The starting design is a 63-residue minibinder whose three helices lie against a largely acidic patch of strands and loops on a eumetazoan CXXC motif containing zinc binding protein. All structures and binding effects described here are computed, not measured.

Target: MGKTGLQLRATLENITNLRPVGEDFRWYLKMKCGNCGEISEKWQYLRLMDSAPLKGGRGSATMVQKCKLCSRENSIDILRDTIKPYNAEDSEKFKTIVEFECRGLEPVDFQPQAGFAAEGAESGTPFSEINLLEKDWNDYDEKIKESVGIYEVTHKFLKC

Starting design: QPGMNLAQLLRHGGRQFRQMRGDSREARMAFYAQHAQAVARYVAENPGREEQDRRELAEPRRQ

Folding the sequences together gives this model.
Amino acid sequence: MGKTGLQLRATLENITNLRPVGEDFRWYLKMKCGNCGEISEKWQYLRLMDSAPLKGGRGSATMVQKCKLCSRENSIDILRDTIKPYNAEDSEKFKTIVEFECRGLEPVDFQPQAGFAAEGAESGTPFSEINLLEKDWNDYDEKIKESVGIYEVTHKFLKC
Amino acid sequence: QPGMNLAQLLRHGGRQFRQMRGDSREARMAFYAQHAQAVARYVAENPGREEQDRRELAEPRRQ
């Protein structure tokens, strides 16, 4: 039971304010049961808009899941107020971009996909529908007449 | 590379970035810089064409 941060690292070219957009943004994770260690076989995703009731009327969480192996009821919450952009000054450094409140579901892997947005670092040119599945992305910024890019996307988890 | 339009340069860059994942950091950073220079050179040599070329990049790829 506790908080886990997801840290992102990327090399940015003329890009800032890289961020997930919308309550339907999908945080694709593989998760481990904190009781027995079973790791999910498939990617699962969390969204800010998702909610499920906790057993015994104890409120709700983003996802509630019974472990297939040990039957323990586990849950995980996205902490909305911890979602932060990855900015130009963060380039080539790990930065926490979201935290989760974990009650038996421990995230162990992350796969960025579609739904990111960003802007030109000096121009403000908007870029939307950025997909980071391939761990890179590039485009052209008409205002500065130069390319923009996000490269070498990596991640790690940090228990808080 | 000579002969590519903007959309082709950007797509070529994307393919190369993925192929270079196992290369040294120095080699990868050198390529990112080379790619940026190629894009800038194309735009300087082809004024007025970059918007149309960029729209081709944004369109779904046909198989």

Binder residues L6, V39, V43, E50 and R54 gather around target Y140. Binder L10 rests on target N138 and D139, with its backbone hydrogen-bonded to N138, while binder F17 and Y32 cover target Y151. Binder R18, R25, R28 and R54 form salt bridges to target carboxylates. Each mutant is compared with the parent sequence, the best design up to that point.

## Mutant 1: L10A+H35N

If L10A+H35N is engineered into this binder, the target is predicted to find it a looser partner. Alanine removes most of the side chain resting on target N138 and D139, whereas binder H35 only grazes N138. Lost packing is a plausible cause, but the mutant cannot be placed reliably and neither mutation is isolated.

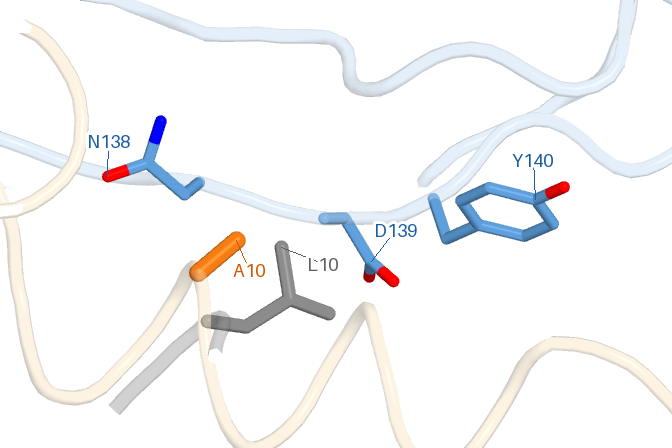
L10A is shown with the old side chain in gray, the new one in orange, and target N138, D139 and Y140 in blue. Here and below, any dashes link polar atoms that lie close in one sampled model; a bond that most other predictions lack is treated as absent in the text.

## Mutant 2: R21Y+Y32I

R21Y+Y32I is expected to leave the complex about as stable as before. In the binder's loop, Y21 replaces a glancing contact with hydrogen bonds to target D136 and the backbone of K135 and E152. Binder I32 keeps target Y151 and reaches E13, but gives up tyrosine's packing and hydrogen bond with E152. Gains and losses may cancel, and the parent sequence stays.

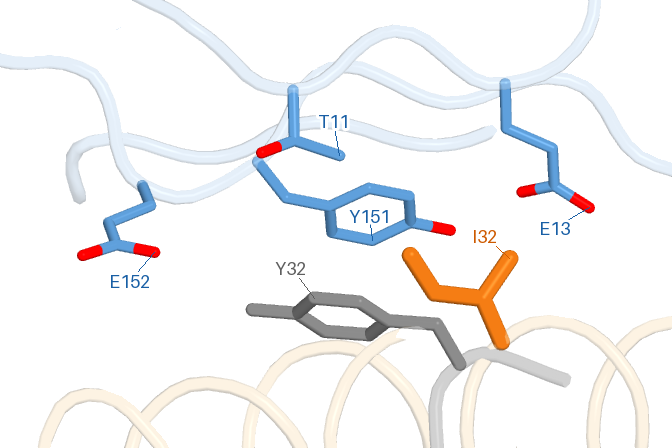
Y32I is shown beside target T11, E13, Y151 and E152.

## Mutant 3: L10N+R54Y

Our model suggests that L10N+R54Y hinders recognition of the target. Asparagine makes a packing position in helix 1 polar, and tyrosine in helix 3 cannot reproduce the salt bridge from binder R54 to target D139. Either loss could matter, but the mutant's placement is too uncertain to tell.

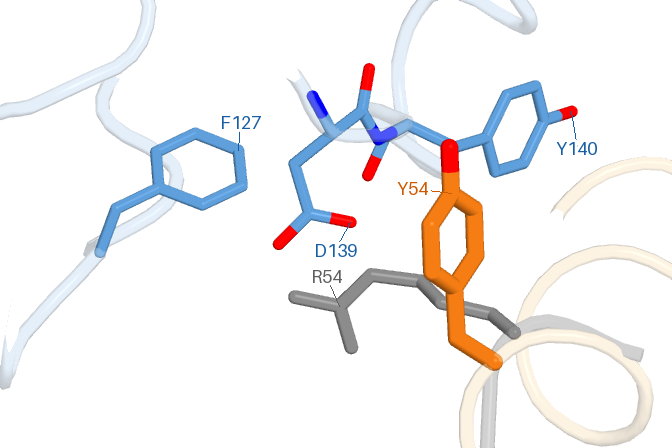
R54Y is overlaid on the parent's pose, near target F127, D139 and Y140.

## Mutant 4: L10E+R18H

If the binder undergoes L10E+R18H, its complex is predicted to form less readily. No dependable binding arrangement emerges. Judging from the parent, glutamate would bring negative charge close to target D139, while the mostly neutral histidine would forfeit arginine's salt bridges to target E134 and D136. Both seem ill suited to an acidic surface.

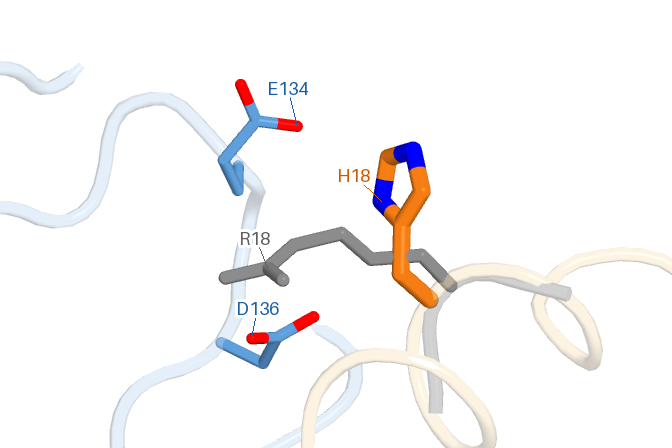
R18H is overlaid on the parent's pose, near target E134 and D136.

## Mutant 5: F17K+A36I

With F17K+A36I, the binder is expected to be a looser partner. Binder F17 lies across target D136, N138 and Y151, and lysine lacks its broad, flat face. Binder A36 just brushes target E13 and S147, where isoleucine might be crowded. Both explanations are tentative because the mutant has no well-defined position on the target.

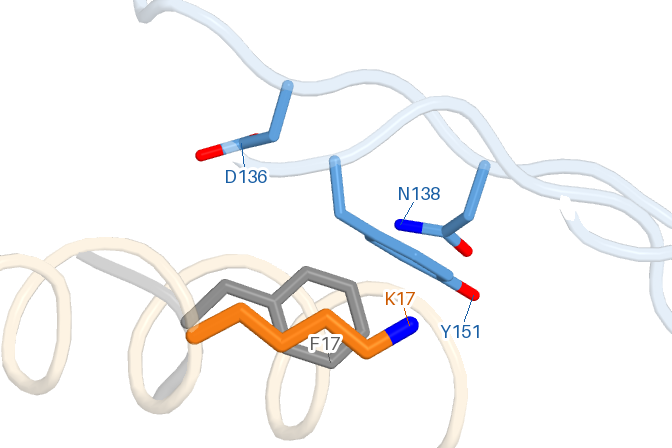
F17K is overlaid on the parent's pose, near target D136, N138 and Y151.

## Mutant 6: L6Q+L10M

L6Q+L10M is expected to weaken the complex. These helix 1 leucines cover target Y140 and N138–D139, respectively. Polar glutamine and flexible methionine may fit that stretch less snugly, although their contacts cannot be assigned with confidence.

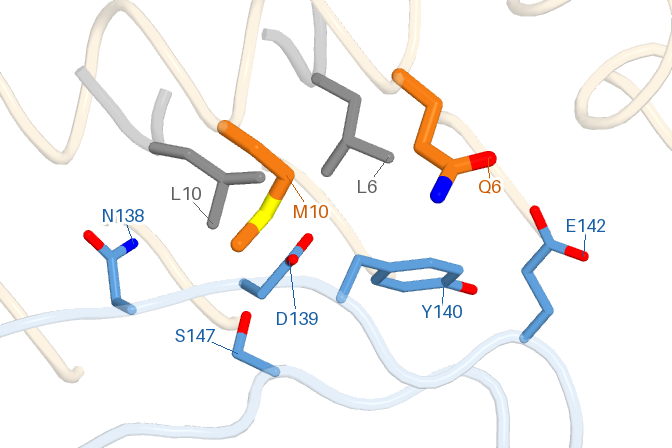
L6Q+L10M is shown with target N138, D139, Y140, E142 and S147.

## Mutant 7: G14R+Y32L

Our model suggests that G14R+Y32L greatly enhances recognition. Where glycine hardly meets the target, binder R14 forms salt bridges with target E134 and D136, hydrogen-bonds to the D136 backbone and lies along D136, W137 and N138. Binder L32 retains target Y151 but releases E152. Elsewhere, binder F17 reaches target E152, and binder E50 loses its salt bridge to target K145.

Filling a gap with a positive side chain beside carboxylates is a likely benefit, though the share due to Y32L is unknown. Both mutations enter the parent sequence.

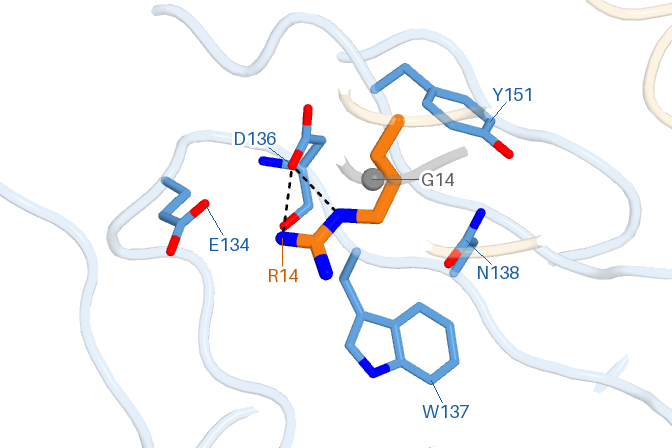
G14R is shown with target E134, D136, W137, N138 and Y151.

## Mutant 8: F17Y+R62Q

After F17Y+R62Q, the complex is predicted to form about as readily. Binder Y17 preserves the ring's contacts with target Y151 and E152 and adds a hydrogen bond to E152, perhaps worth little more than the bonds to water it replaces. Binder position 62 makes no lasting contact in either form. The parent sequence is retained.

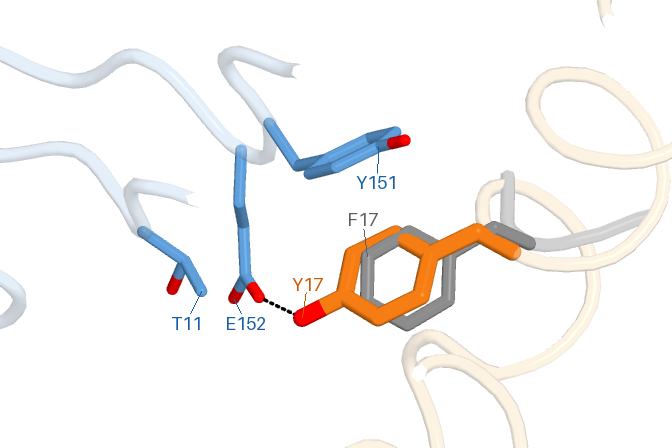
F17Y is shown beside target T11, Y151 and E152.

## Mutant 9: R14H+F17K

If R14H+F17K is introduced, the target is predicted to find the binder a far looser partner. Histidine lacks the reach and steady charge with which binder R14 engages target E134 and D136, and lysine removes the ring facing target Y151. As with the earlier F17K mutant, no reliable placement results, hinting that the ring matters.

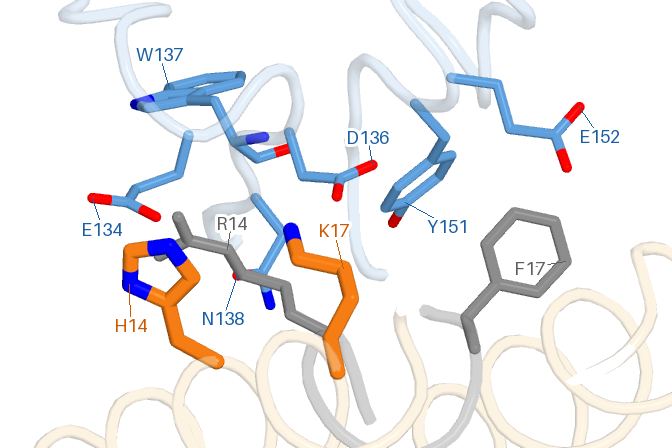
R14H+F17K is shown with target E134, D136, W137, N138, Y151 and E152.

## Mutant 10: F17Y+A40R

F17Y+A40R is expected to strengthen the complex. Binder Y17 again hydrogen-bonds to target E152. In helix 2, A40 only skims target K145, whereas the longer R40 lies against target E146 and pairs with its charge. Binder R25 also gains packing against target E92.

Because F17Y makes little difference alongside R62Q in the same parent, A40R probably supplies the gain. Both mutations are carried forward.

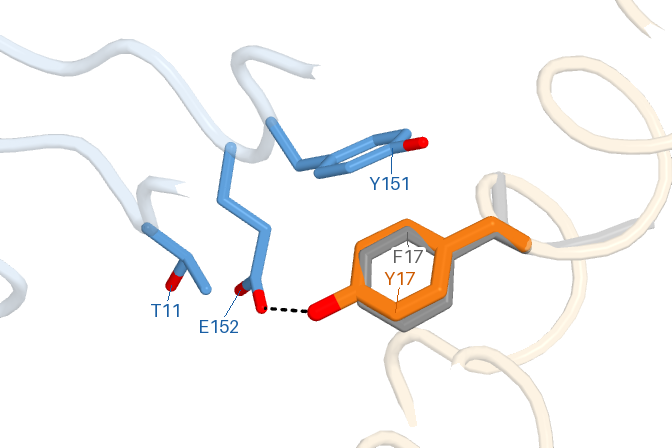
F17Y is shown with target T11, Y151 and E152.

## Mutant 11: R28Y+R54I

Our model suggests that R28Y+R54I severely hinders recognition. Binder Y28 scarcely reaches target E152, formerly a salt-bridge partner, and binder I54 stays on target Y140 but cannot pair with D139. Binder Y17 also loses target E152, and binder M29 loses target T11. Removing both positive charges from an interface with so many acids plausibly explains the decline.

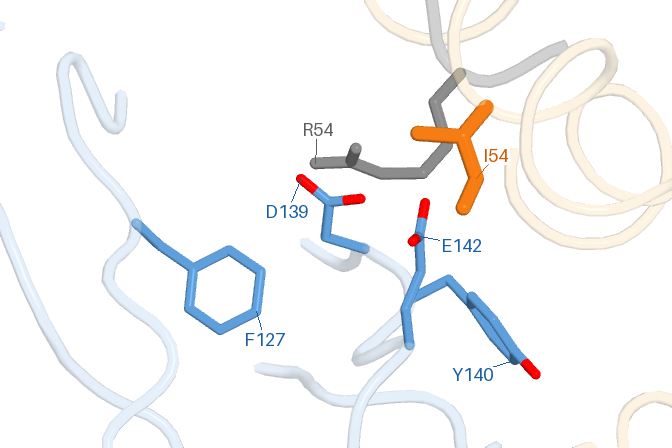
R54I is shown beside target F127, D139, Y140 and E142.

## Mutant 12: R14Q+P60Y

If the binder undergoes R14Q+P60Y, its complex is predicted to form more readily. Binder Q14 gives up arginine's salt bridge and backbone hydrogen bond with target D136, keeping only faint contact. In helix 3, Y60 hydrogen-bonds to target N138, where proline has no persistent partner. Binder Y17 and R18 settle onto target D136, and binder R21 bonds to the target E134 backbone, while binder L10, R25 and M29 lose some packing.

Neighbors may compensate for the missing arginine, and replacing proline may steady the helix, but the effects are not separated. Both mutations join the parent sequence.

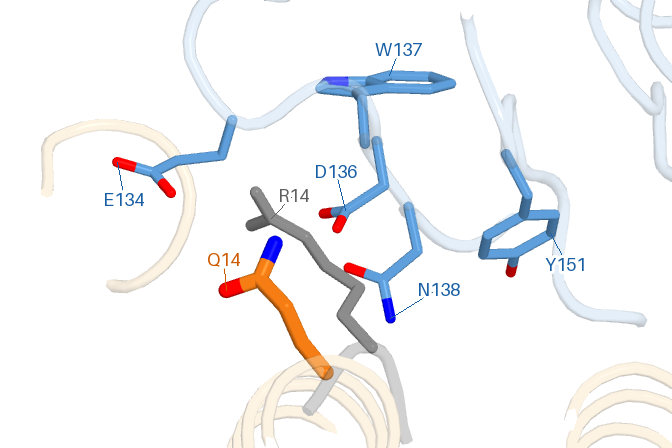
R14Q is shown with target E134, D136, W137, N138 and Y151.

## Mutant 13: L10F+V43F

L10F+V43F is predicted to make the binder a much looser partner. Binder F10 spreads across target N138, D139, Y140 and S147 but loses the backbone hydrogen bond to N138. Binder F43 keeps target Y140 and drops K145. Binder V39 also leaves target S147, and the salt bridge from binder E50 to target K145 breaks. The larger rings may wedge apart a closely fitted region.

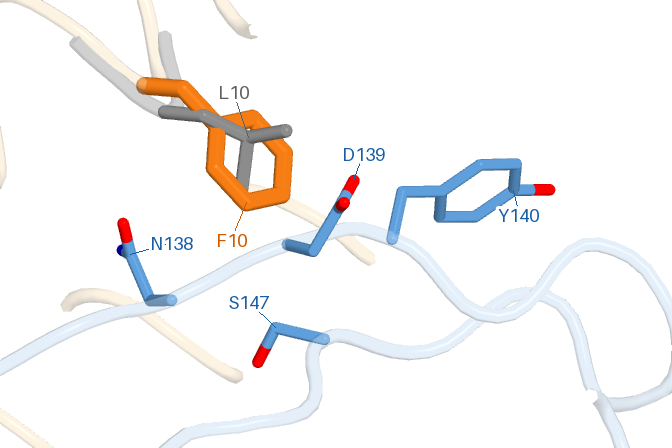
L10F is shown beside target N138, D139, Y140 and S147.

## Mutant 14: L10Q+L57E

L10Q+L57E is expected to weaken the complex greatly. Binder Q10 bonds to the backbone of target D139, but leucine's packing and backbone bond to target N138 disappear. Binder E57 abandons the contact that L57 makes with target Y140. The binder shifts, and its V39, Y60 and R61 lose contacts, suggesting that these leucines help seat it.

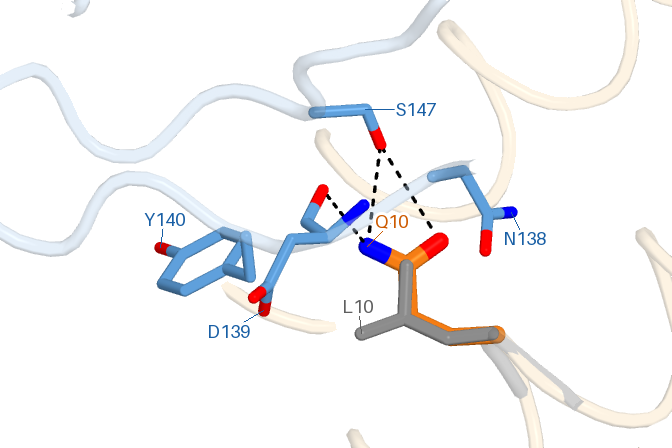
L10Q is shown beside target N138, D139, Y140 and S147.

## Mutant 15: M29R+L32F

Our model suggests that M29R+L32F hinders recognition. Binder R29 trades packing against target E152 for a salt bridge with E92, and binder F32 touches target E13 as well as Y151. Binder Q14 and R28 gain contacts, but Y17 leaves target D136, and binder R21 and R25 lose hydrogen bonds to target E134 and T11, respectively. These mixed changes do not clearly explain the result.

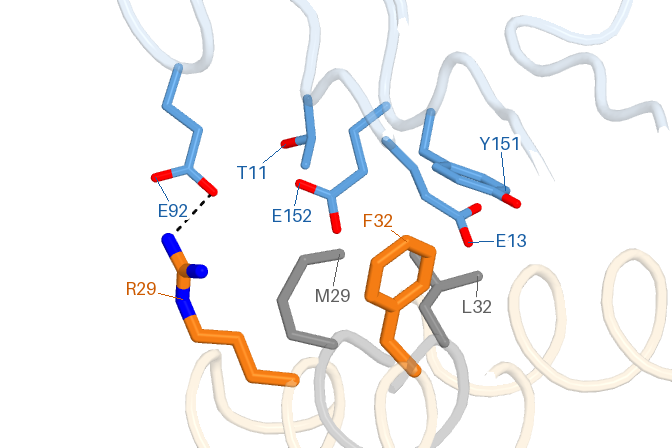
M29R+L32F is shown with target T11, E13, E92, Y151 and E152.

## Mutant 16: R21V+R54H

With R21V+R54H, the complex is predicted to form about as readily as the parent's. Binder V21 loses arginine's hold on target E134 and D136, while binder H54 replaces a salt bridge to target E142 with a hydrogen bond and packing. Binder R18 may cover the first site adequately, and histidine may suffice at the second. Neither mutation is kept.

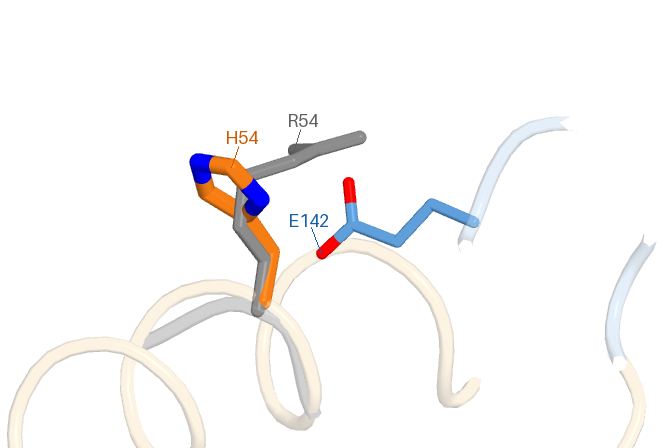
R54H is shown beside target E142.

## Mutant 17: Q14L+R40E

If Q14L+R40E is engineered into the binder, the target is expected to find it an essentially unchanged partner. Binder L14 fits against target D136, W137 and N138, which glutamine only brushes, and binder L10 regains packing with N138. Binder E40 still touches target E146, but like charges replace the salt bridge. Better packing may offset the repulsion, and the parent sequence stands.

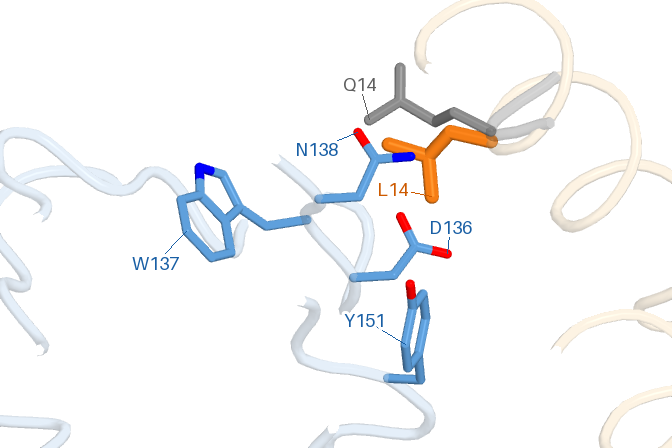
Q14L is shown with target D136, W137, N138 and Y151.

## What the predictions favor

The best design is mutant 12, which differs from the start by G14Q+F17Y+Y32L+A40R+P60Y. Its interface is confidently modelled, and its predicted binding is far better than that of the start.

Final design: QPGMNLAQLLRHGQRQYRQMRGDSREARMAFLAQHAQAVRRYVAENPGREEQDRRELAEYRRQ

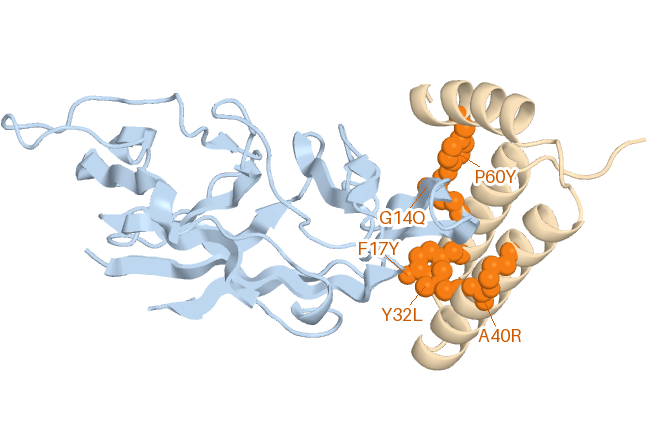
The final complex is shown with the target in pale blue, the binder in pale orange and the side chains that differ from the start as orange spheres.

The predictions favor moderately sized aliphatic side chains along target N138–Y140, supplied by binder L6, L10, V39, V43 and L57. Every mutant that replaces L10 fares worse, although each carries a second mutation. Beside target Y151, the better designs have phenylalanine or tyrosine at binder position 17 and leucine at 32. Binder position 14 accommodates arginine, glutamine or leucine in the combinations tried, and Y60 offers a hydrogen bond to target N138.

Around this center, the predictions favor positive charge, with binder arginines 18, 21, 25, 28, 40, 54 and 61 meeting target carboxylates. Those at 21, 40 and 54 appear replaceable in some combinations. The changes to avoid are small, polar or aromatic replacements for binder L10, added bulk or polarity around target Y140, lysine in place of the ring at binder position 17, and the joint removal of binder R28 and R54.